Target, a NERD domain-containing protein from Alteromonadales (possibly a single domain of it): MATANELIGLQALGYQVFHDVQADGFNIDHLVIGKNGVFAIETKGRHKRNKDLRQTNGNGGGSGSSSGKKGYEVFYKDGRLNFPSWTETKPIEQAERQAKWVSQWLTKATGSPVAATPALVFPGWYVTSQSKPPFPILNHKQLVGTIPKLKTQDLTQQQVDTIIYQVAQRCLSKSEVGK

Starting design, a 64-residue minibinder: MTSDELLRRFMALEPYTPEEAAEVRREHEEFQREQRRRGVRSNADQIVAHVAHLERVRARRAAR

Folding the sequences together gives this model.
């Protein structure tokens, strides 16, 4: 919901947005299409841990925390997502696999190269990077300000419309899959 | 309406204006609550909903 609501802002900038696009054995949470590229957006919900929030909100002040956001911050560094008391790598791999699938699908369907860019979104987290991520890793509120500035693949309006047609057609043809 | 007709109407939709996007955003949260309550989840529903929603928004603006 939070990510989908933010993506409406991109539609005012000329993007087309699709949600829950059924792929082969998985769903793509959001697919965003515009003249600067095709973006496959994966949204990951993560609950904050009470112990981490207590440390951030401690009465003695957060003198041991440089950002003051430790209990609700996730940062990317060198292939890893660093949460307050745990780390993850699999969401990065998942986003990359899904974007690769989208690229192969749309290249075949349109007959022209499509290079989809992944994006990984953590709603409700303060998201930072301590090294350059391979693709955008964001809070959902950063999407409208970030997506239009990416230099990924320049597409003509005809290419954009062809891609939009193929995605819409897939959505309609999959309406009865899964009963 | 056939899937081909729906697709043609969808492809003919113009992009949102900023005012339309703001209106759609306000209505989107209510629409999403209603869809969850009714259990509607098909991929095709988003195409149907987009066409219907934008046409309703534009009909209200034209009536001003």

The site combines the target's N-terminal helix (Ala4 to Ala12), a strand and loop (Gln16 to Gln22), and a C-terminal helix and tail (Asp161 onward). The binder's helix 1 lies against the C-terminal helix and the strand, helix 2 follows the N-terminal helix, and helix 3 reaches the region around target His19 and Cys171.

All structures and outcomes here are computed predictions, untested by experiment. Each variant is compared with its parent, the best design up to that point.

## Variant 1: M11I

Binder Met11, in helix 1, packs against target Asp161, Ile164 and Tyr165. Predicted affinity following M11I turns out lower. The variant cannot be placed reliably on the target, possibly because the shorter, β-branched isoleucine lacks methionine's reach.

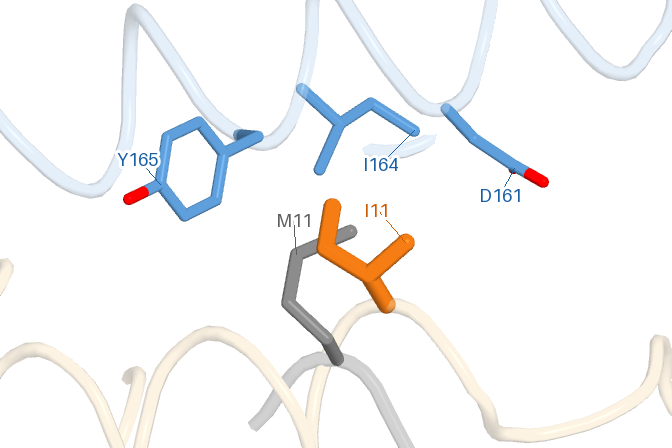
M11I near target Asp161, Ile164 and Tyr165, with the old side chain in gray, the new one in orange and target residues in blue. Here and below, any dashes link polar atoms that lie close in one sampled model; a bond that most other predictions lack is treated as absent in the text.

## Variant 2: Y16M

Binder Tyr16, in the loop after helix 1, rests on target Gln11. For predicted binding, Y16M is strongly beneficial, and the variant becomes the parent. Methionine touches the same residue, so the contacts alone do not explain the gain. A flexible nonpolar chain may fit there more easily than a rigid ring.

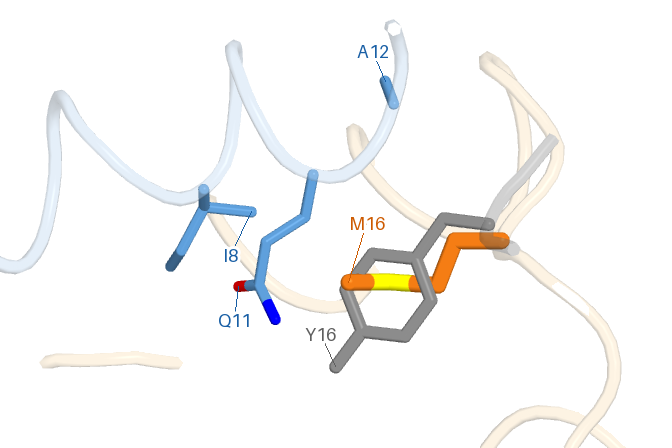
Y16M beside target Ile8, Gln11 and Ala12.

## Variant 3: M11Q

In the new parent, binder Met11 lies against target Ile164 and Tyr165. M11Q sends modelled binding far down, and no dependable binding geometry emerges. Glutamine has a similar length, but its polar amide probably suits this hydrophobic surface poorly.

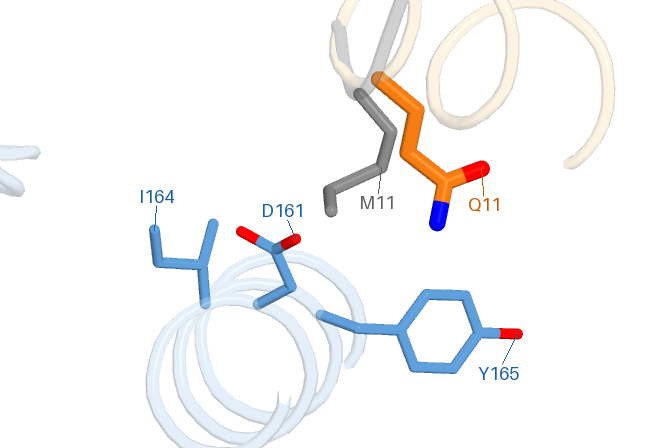
M11Q, overlaid on the parent's pose, with target Asp161, Ile164 and Tyr165.

## Variant 4: R41I

Binder Arg41, in the loop before helix 3, has no persistent contact with the target. R41I is judged unfavorable for predicted binding. Isoleucine finds no steady partner either, leaving the loss unexplained by direct contacts.

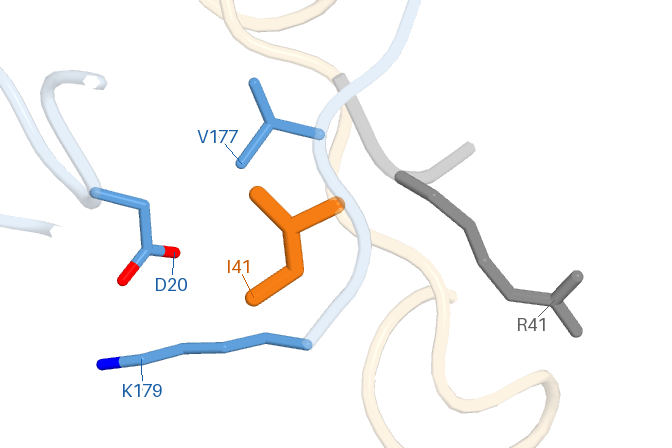
R41I with target Asp20, Val177 and Lys179.

## Variant 5: M16Q

Binder Met16 leans on target Gln11. Computed affinity after M16Q turns out much lower, and the binder's placement becomes uncertain. Because the two side chains are similar in size, methionine's nonpolar character is likely to matter, even against a polar target residue.

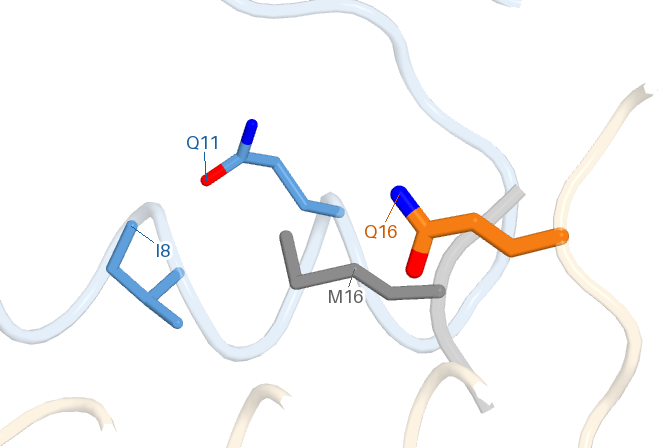
M16Q near target Ile8 and Gln11.

## Variant 6: L7Y

Binder Leu7, in helix 1, sits against target Tyr165, Ala168 and Leu172. For modelled binding, L7Y is very harmful. The resulting complex is poorly defined, plausibly because an aromatic ring is too bulky for the space between the two helices.

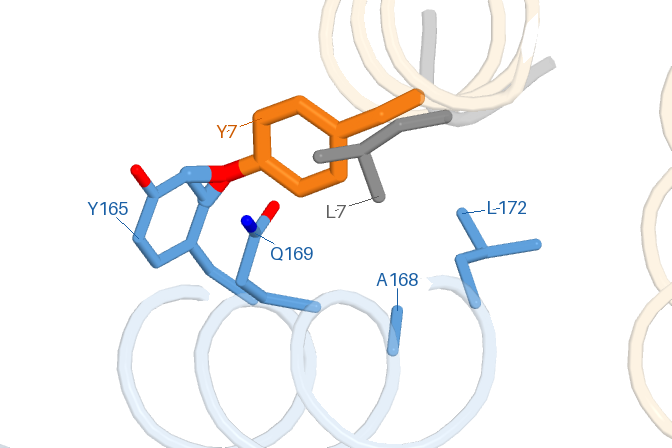
L7Y facing target Tyr165, Ala168, Gln169 and Leu172.

## Variant 7: M16A/A21S

Binder Met16 contacts target Gln11, while binder Ala21, in helix 2, meets target Ala12. With M16A/A21S, predicted binding falls far below the parent's, and no reliable arrangement is found. Shortening residue 16 may remove packing, and serine may disturb a small nonpolar contact, but their effects cannot be separated.

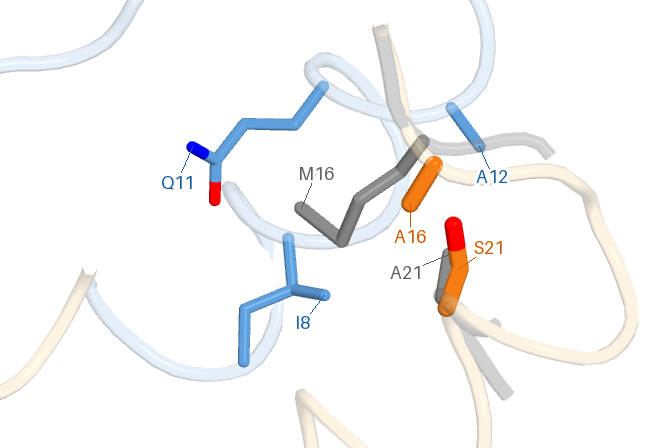
M16A/A21S, superimposed on the parent's pose, with target Ile8, Gln11 and Ala12.

## Variant 8: H28G/Q46L

Binder His28, in helix 2, packs against target Asn5 and Ile8. Binder Gln46, in helix 3, touches target Phe18 and His19 and hydrogen-bonds to the His19 backbone. The predicted effect of H28G/Q46L on binding is strongly unfavorable, and the docking is uncertain. Glycine removes a side chain and tends to weaken helices, while leucine's side chain cannot hydrogen-bond; either could be responsible.

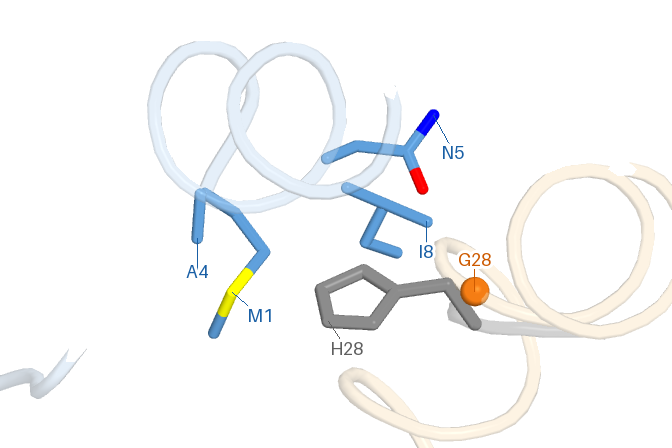
The H28G replacement beside target Met1, Ala4, Asn5 and Ile8.

## Variant 9: Q32L

Binder Gln32, in helix 2, touches target Met1. Predicted affinity following Q32L is essentially unchanged, and the parent is retained. Leucine keeps the Met1 contact. Elsewhere, binder Arg41 gains a salt bridge to target Asp20, and binder Val24 loses contact with target Ile8. This peripheral position seems to accept polar or nonpolar chemistry.

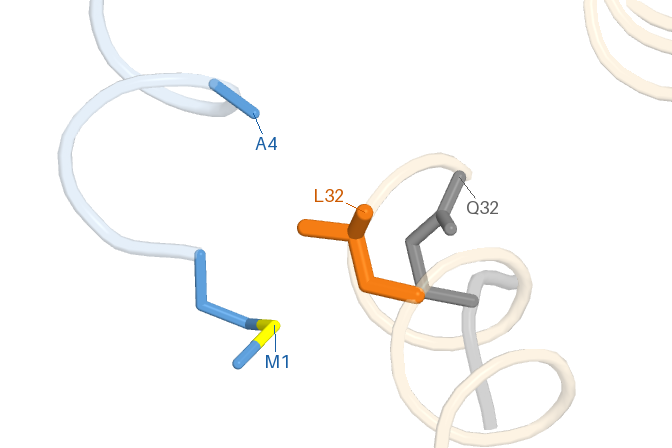
Q32L next to target Met1 and Ala4.

## Variant 10: M11L

Binder Met11 spans target Ile164 and Tyr165. M11L is very harmful to computed binding and leaves no trustworthy pose. Since leucine, isoleucine and glutamine all fall short, the position appears to need a chain that is both unbranched and nonpolar.

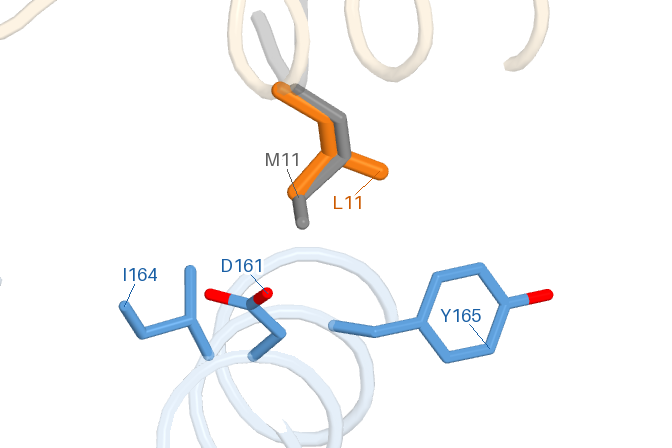
M11L against target Asp161, Ile164 and Tyr165.

## Variant 11: A44R/I47L

Both positions lie in helix 3. Binder Ala44 packs against target Leu172 and Ser175, and its backbone hydrogen-bonds to Ser175 and the Cys171 backbone. Binder Ile47 contacts target Ala168, Cys171 and Leu172. A44R/I47L takes predicted binding up, and both replacements are carried forward.

Arg44 keeps the Cys171 bond and Leu172 contact but loses Ser175, and Leu47 retains only Leu172. Binder His28 newly touches target Ala4. The contacts offer no clear explanation for the gain, and neither replacement can be credited alone.

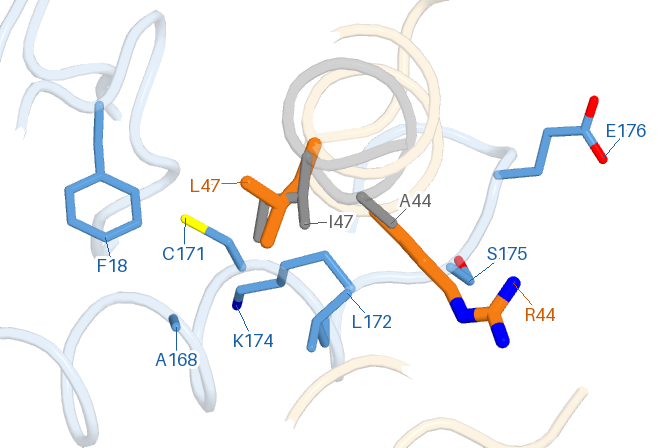
A44R/I47L with target Phe18, Ala168, Cys171, Leu172, Lys174, Ser175 and Glu176.

## Variant 12: L7F/R36V

Binder Leu7 nestles against target Tyr165, Ala168 and Leu172, whereas binder Arg36, in helix 2, only grazes target Met1. The prediction for L7F/R36V is strongly unfavorable, with no well-defined bound position. The result resembles L7Y and is consistent with crowding by a ring at position 7, although R36V may contribute.

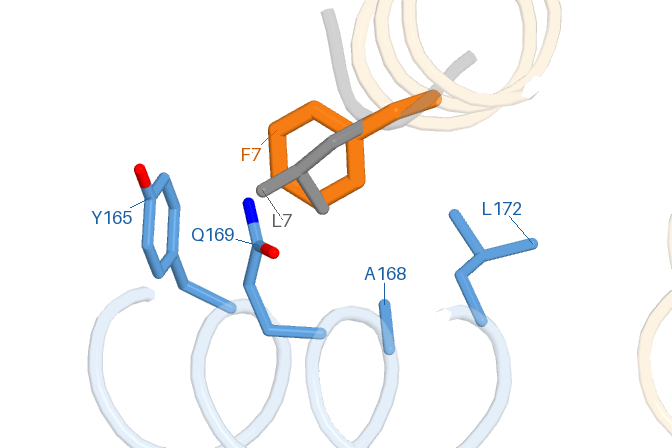
The L7F replacement facing target Tyr165, Ala168, Gln169 and Leu172.

## Variant 13: R41S

In this parent, binder Arg41 brushes target Glu176. Modelled affinity following R41S turns out lower. Serine makes no lasting contact, and among other shifts, binder Arg25 loses its salt bridge to target Glu6 and binder Val24 leaves target Ile8. Since isoleucine also lowers the prediction, arginine may help through long-range attraction to nearby acidic target residues or by shaping the loop.

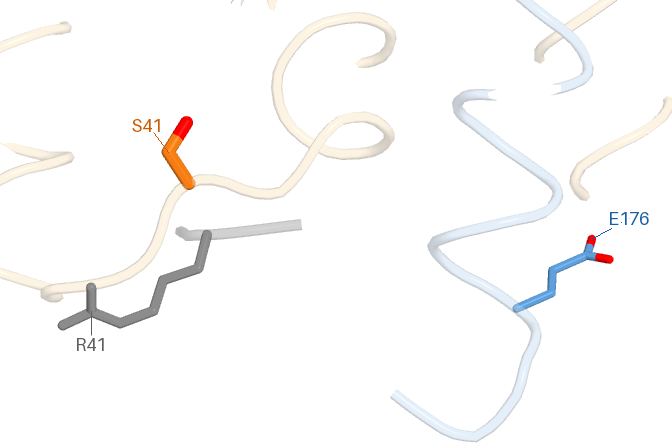
R41S near target Glu176.

## Variant 14: L47M

Binder Leu47 rests against target Leu172. For predicted binding, L47M is very harmful. Methionine keeps that contact and adds target Ala168, but binder Arg44 loses its backbone bond to target Cys171, and binder Val24 and Arg25 lose packing on target Ile8 and Glu6, respectively. The longer chain may shift the binder at the expense of other contacts.

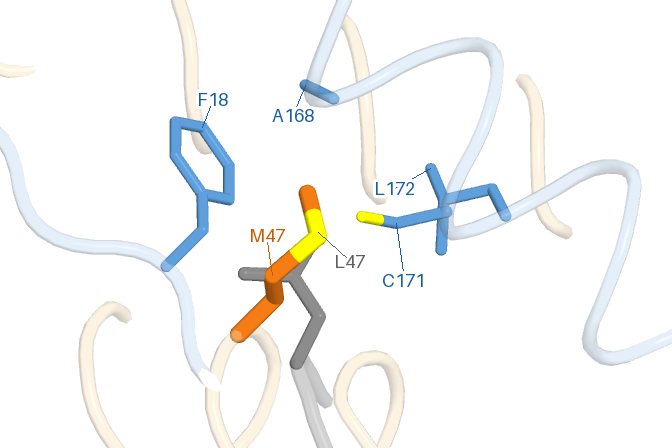
L47M among target Phe18, Ala168, Cys171 and Leu172.

## Variant 15: V24A

Binder Val24, in helix 2, packs against target Ile8. V24A brings computed binding far down. Alanine hardly reaches Ile8, and the bond between the backbones of binder Arg44 and target Cys171 is lost, although binder Ser3 gains a hydrogen bond to target Glu176. Valine's extra methyl groups probably help seat helix 2.

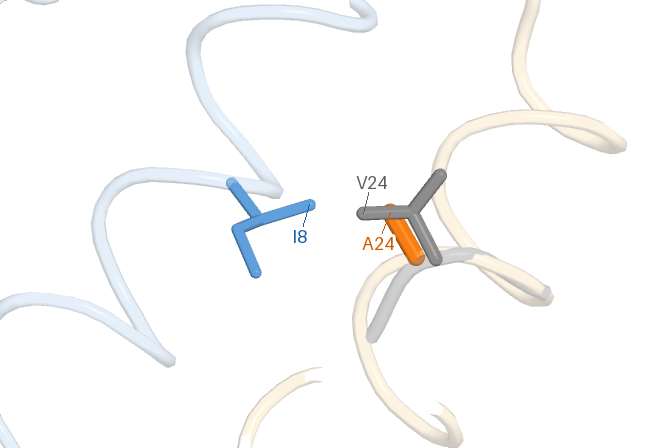
V24A opposite target Ile8.

## Variant 16: L6F

Binder Leu6, in helix 1, touches target Leu172. L6F is judged strongly favorable for predicted binding and is kept. Phenylalanine maintains the Leu172 contact. Binder Met11 now reaches target Asp161, binder Ser42 meets target Ser175, and binder Asn43 forms a backbone hydrogen bond with target Lys174. The ring may cover Leu172 more fully and settle the binder against the target's tail.

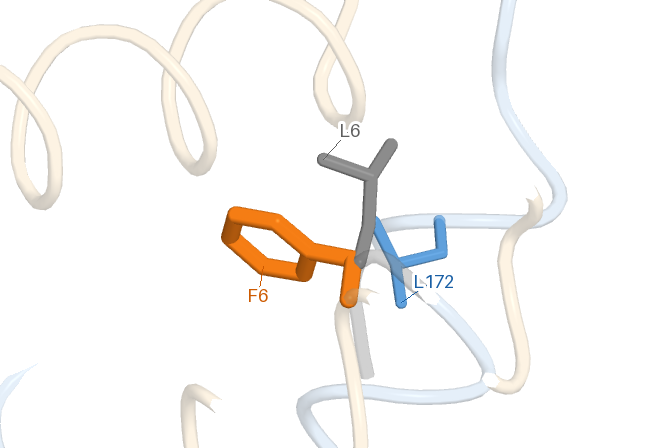
L6F against target Leu172.

## Final design and site requirements

The best design overall carries L6F/Y16M/A44R/I47L. It has a confidently modelled interface and is predicted to bind far better than the starting design.

Final sequence: MTSDEFLRRFMALEPMTPEEAAEVRREHEEFQREQRRRGVRSNRDQLVAHVAHLERVRARRAAR

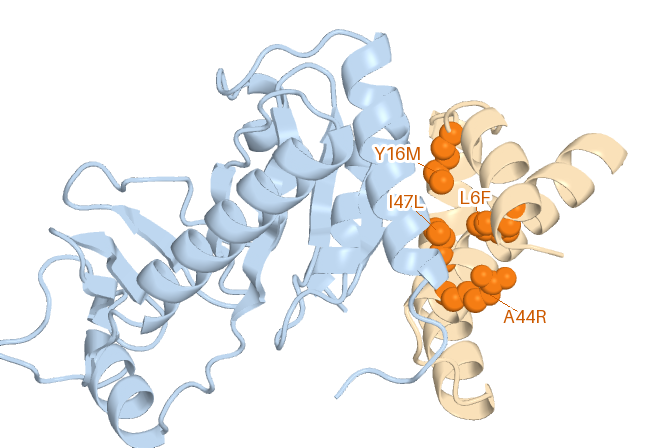
The final complex, with the target in pale blue, the binder in pale orange and side chains that differ from the start as orange spheres.

The predictions favor closely fitted nonpolar side chains over the target's Ile164, Tyr165, Ala168 and Leu172. On the binder, this means phenylalanine at position 6, leucine at 7 and methionine at 11, with the unvaried Phe10 bridging to target Phe18. Leucine at 47 is favored over methionine, although its advantage over isoleucine appears only together with Arg44.

Along the target's N-terminal helix, the predictions favor binder Met16 against Gln11 and binder Val24 against Ile8, while position 32 accepts glutamine or leucine. Arginine is preferred at binder position 41 despite its sparse contacts. The final model also has a salt bridge from binder Arg25 to target Glu6, and hydrogen bonds from binder Asn43 and Arg44 to the target backbone at Asp20, Gln22, Cys171, Leu172 and Lys174.

The predictions disfavor aromatic rings at binder position 7, branched or polar chains at 11, tyrosine or glutamine at 16, and alanine at 24, as well as the pairs M16A/A21S and H28G/Q46L. Shape appears to matter as much as hydrophobicity, since even conservative nonpolar replacements can sharply reduce predicted binding.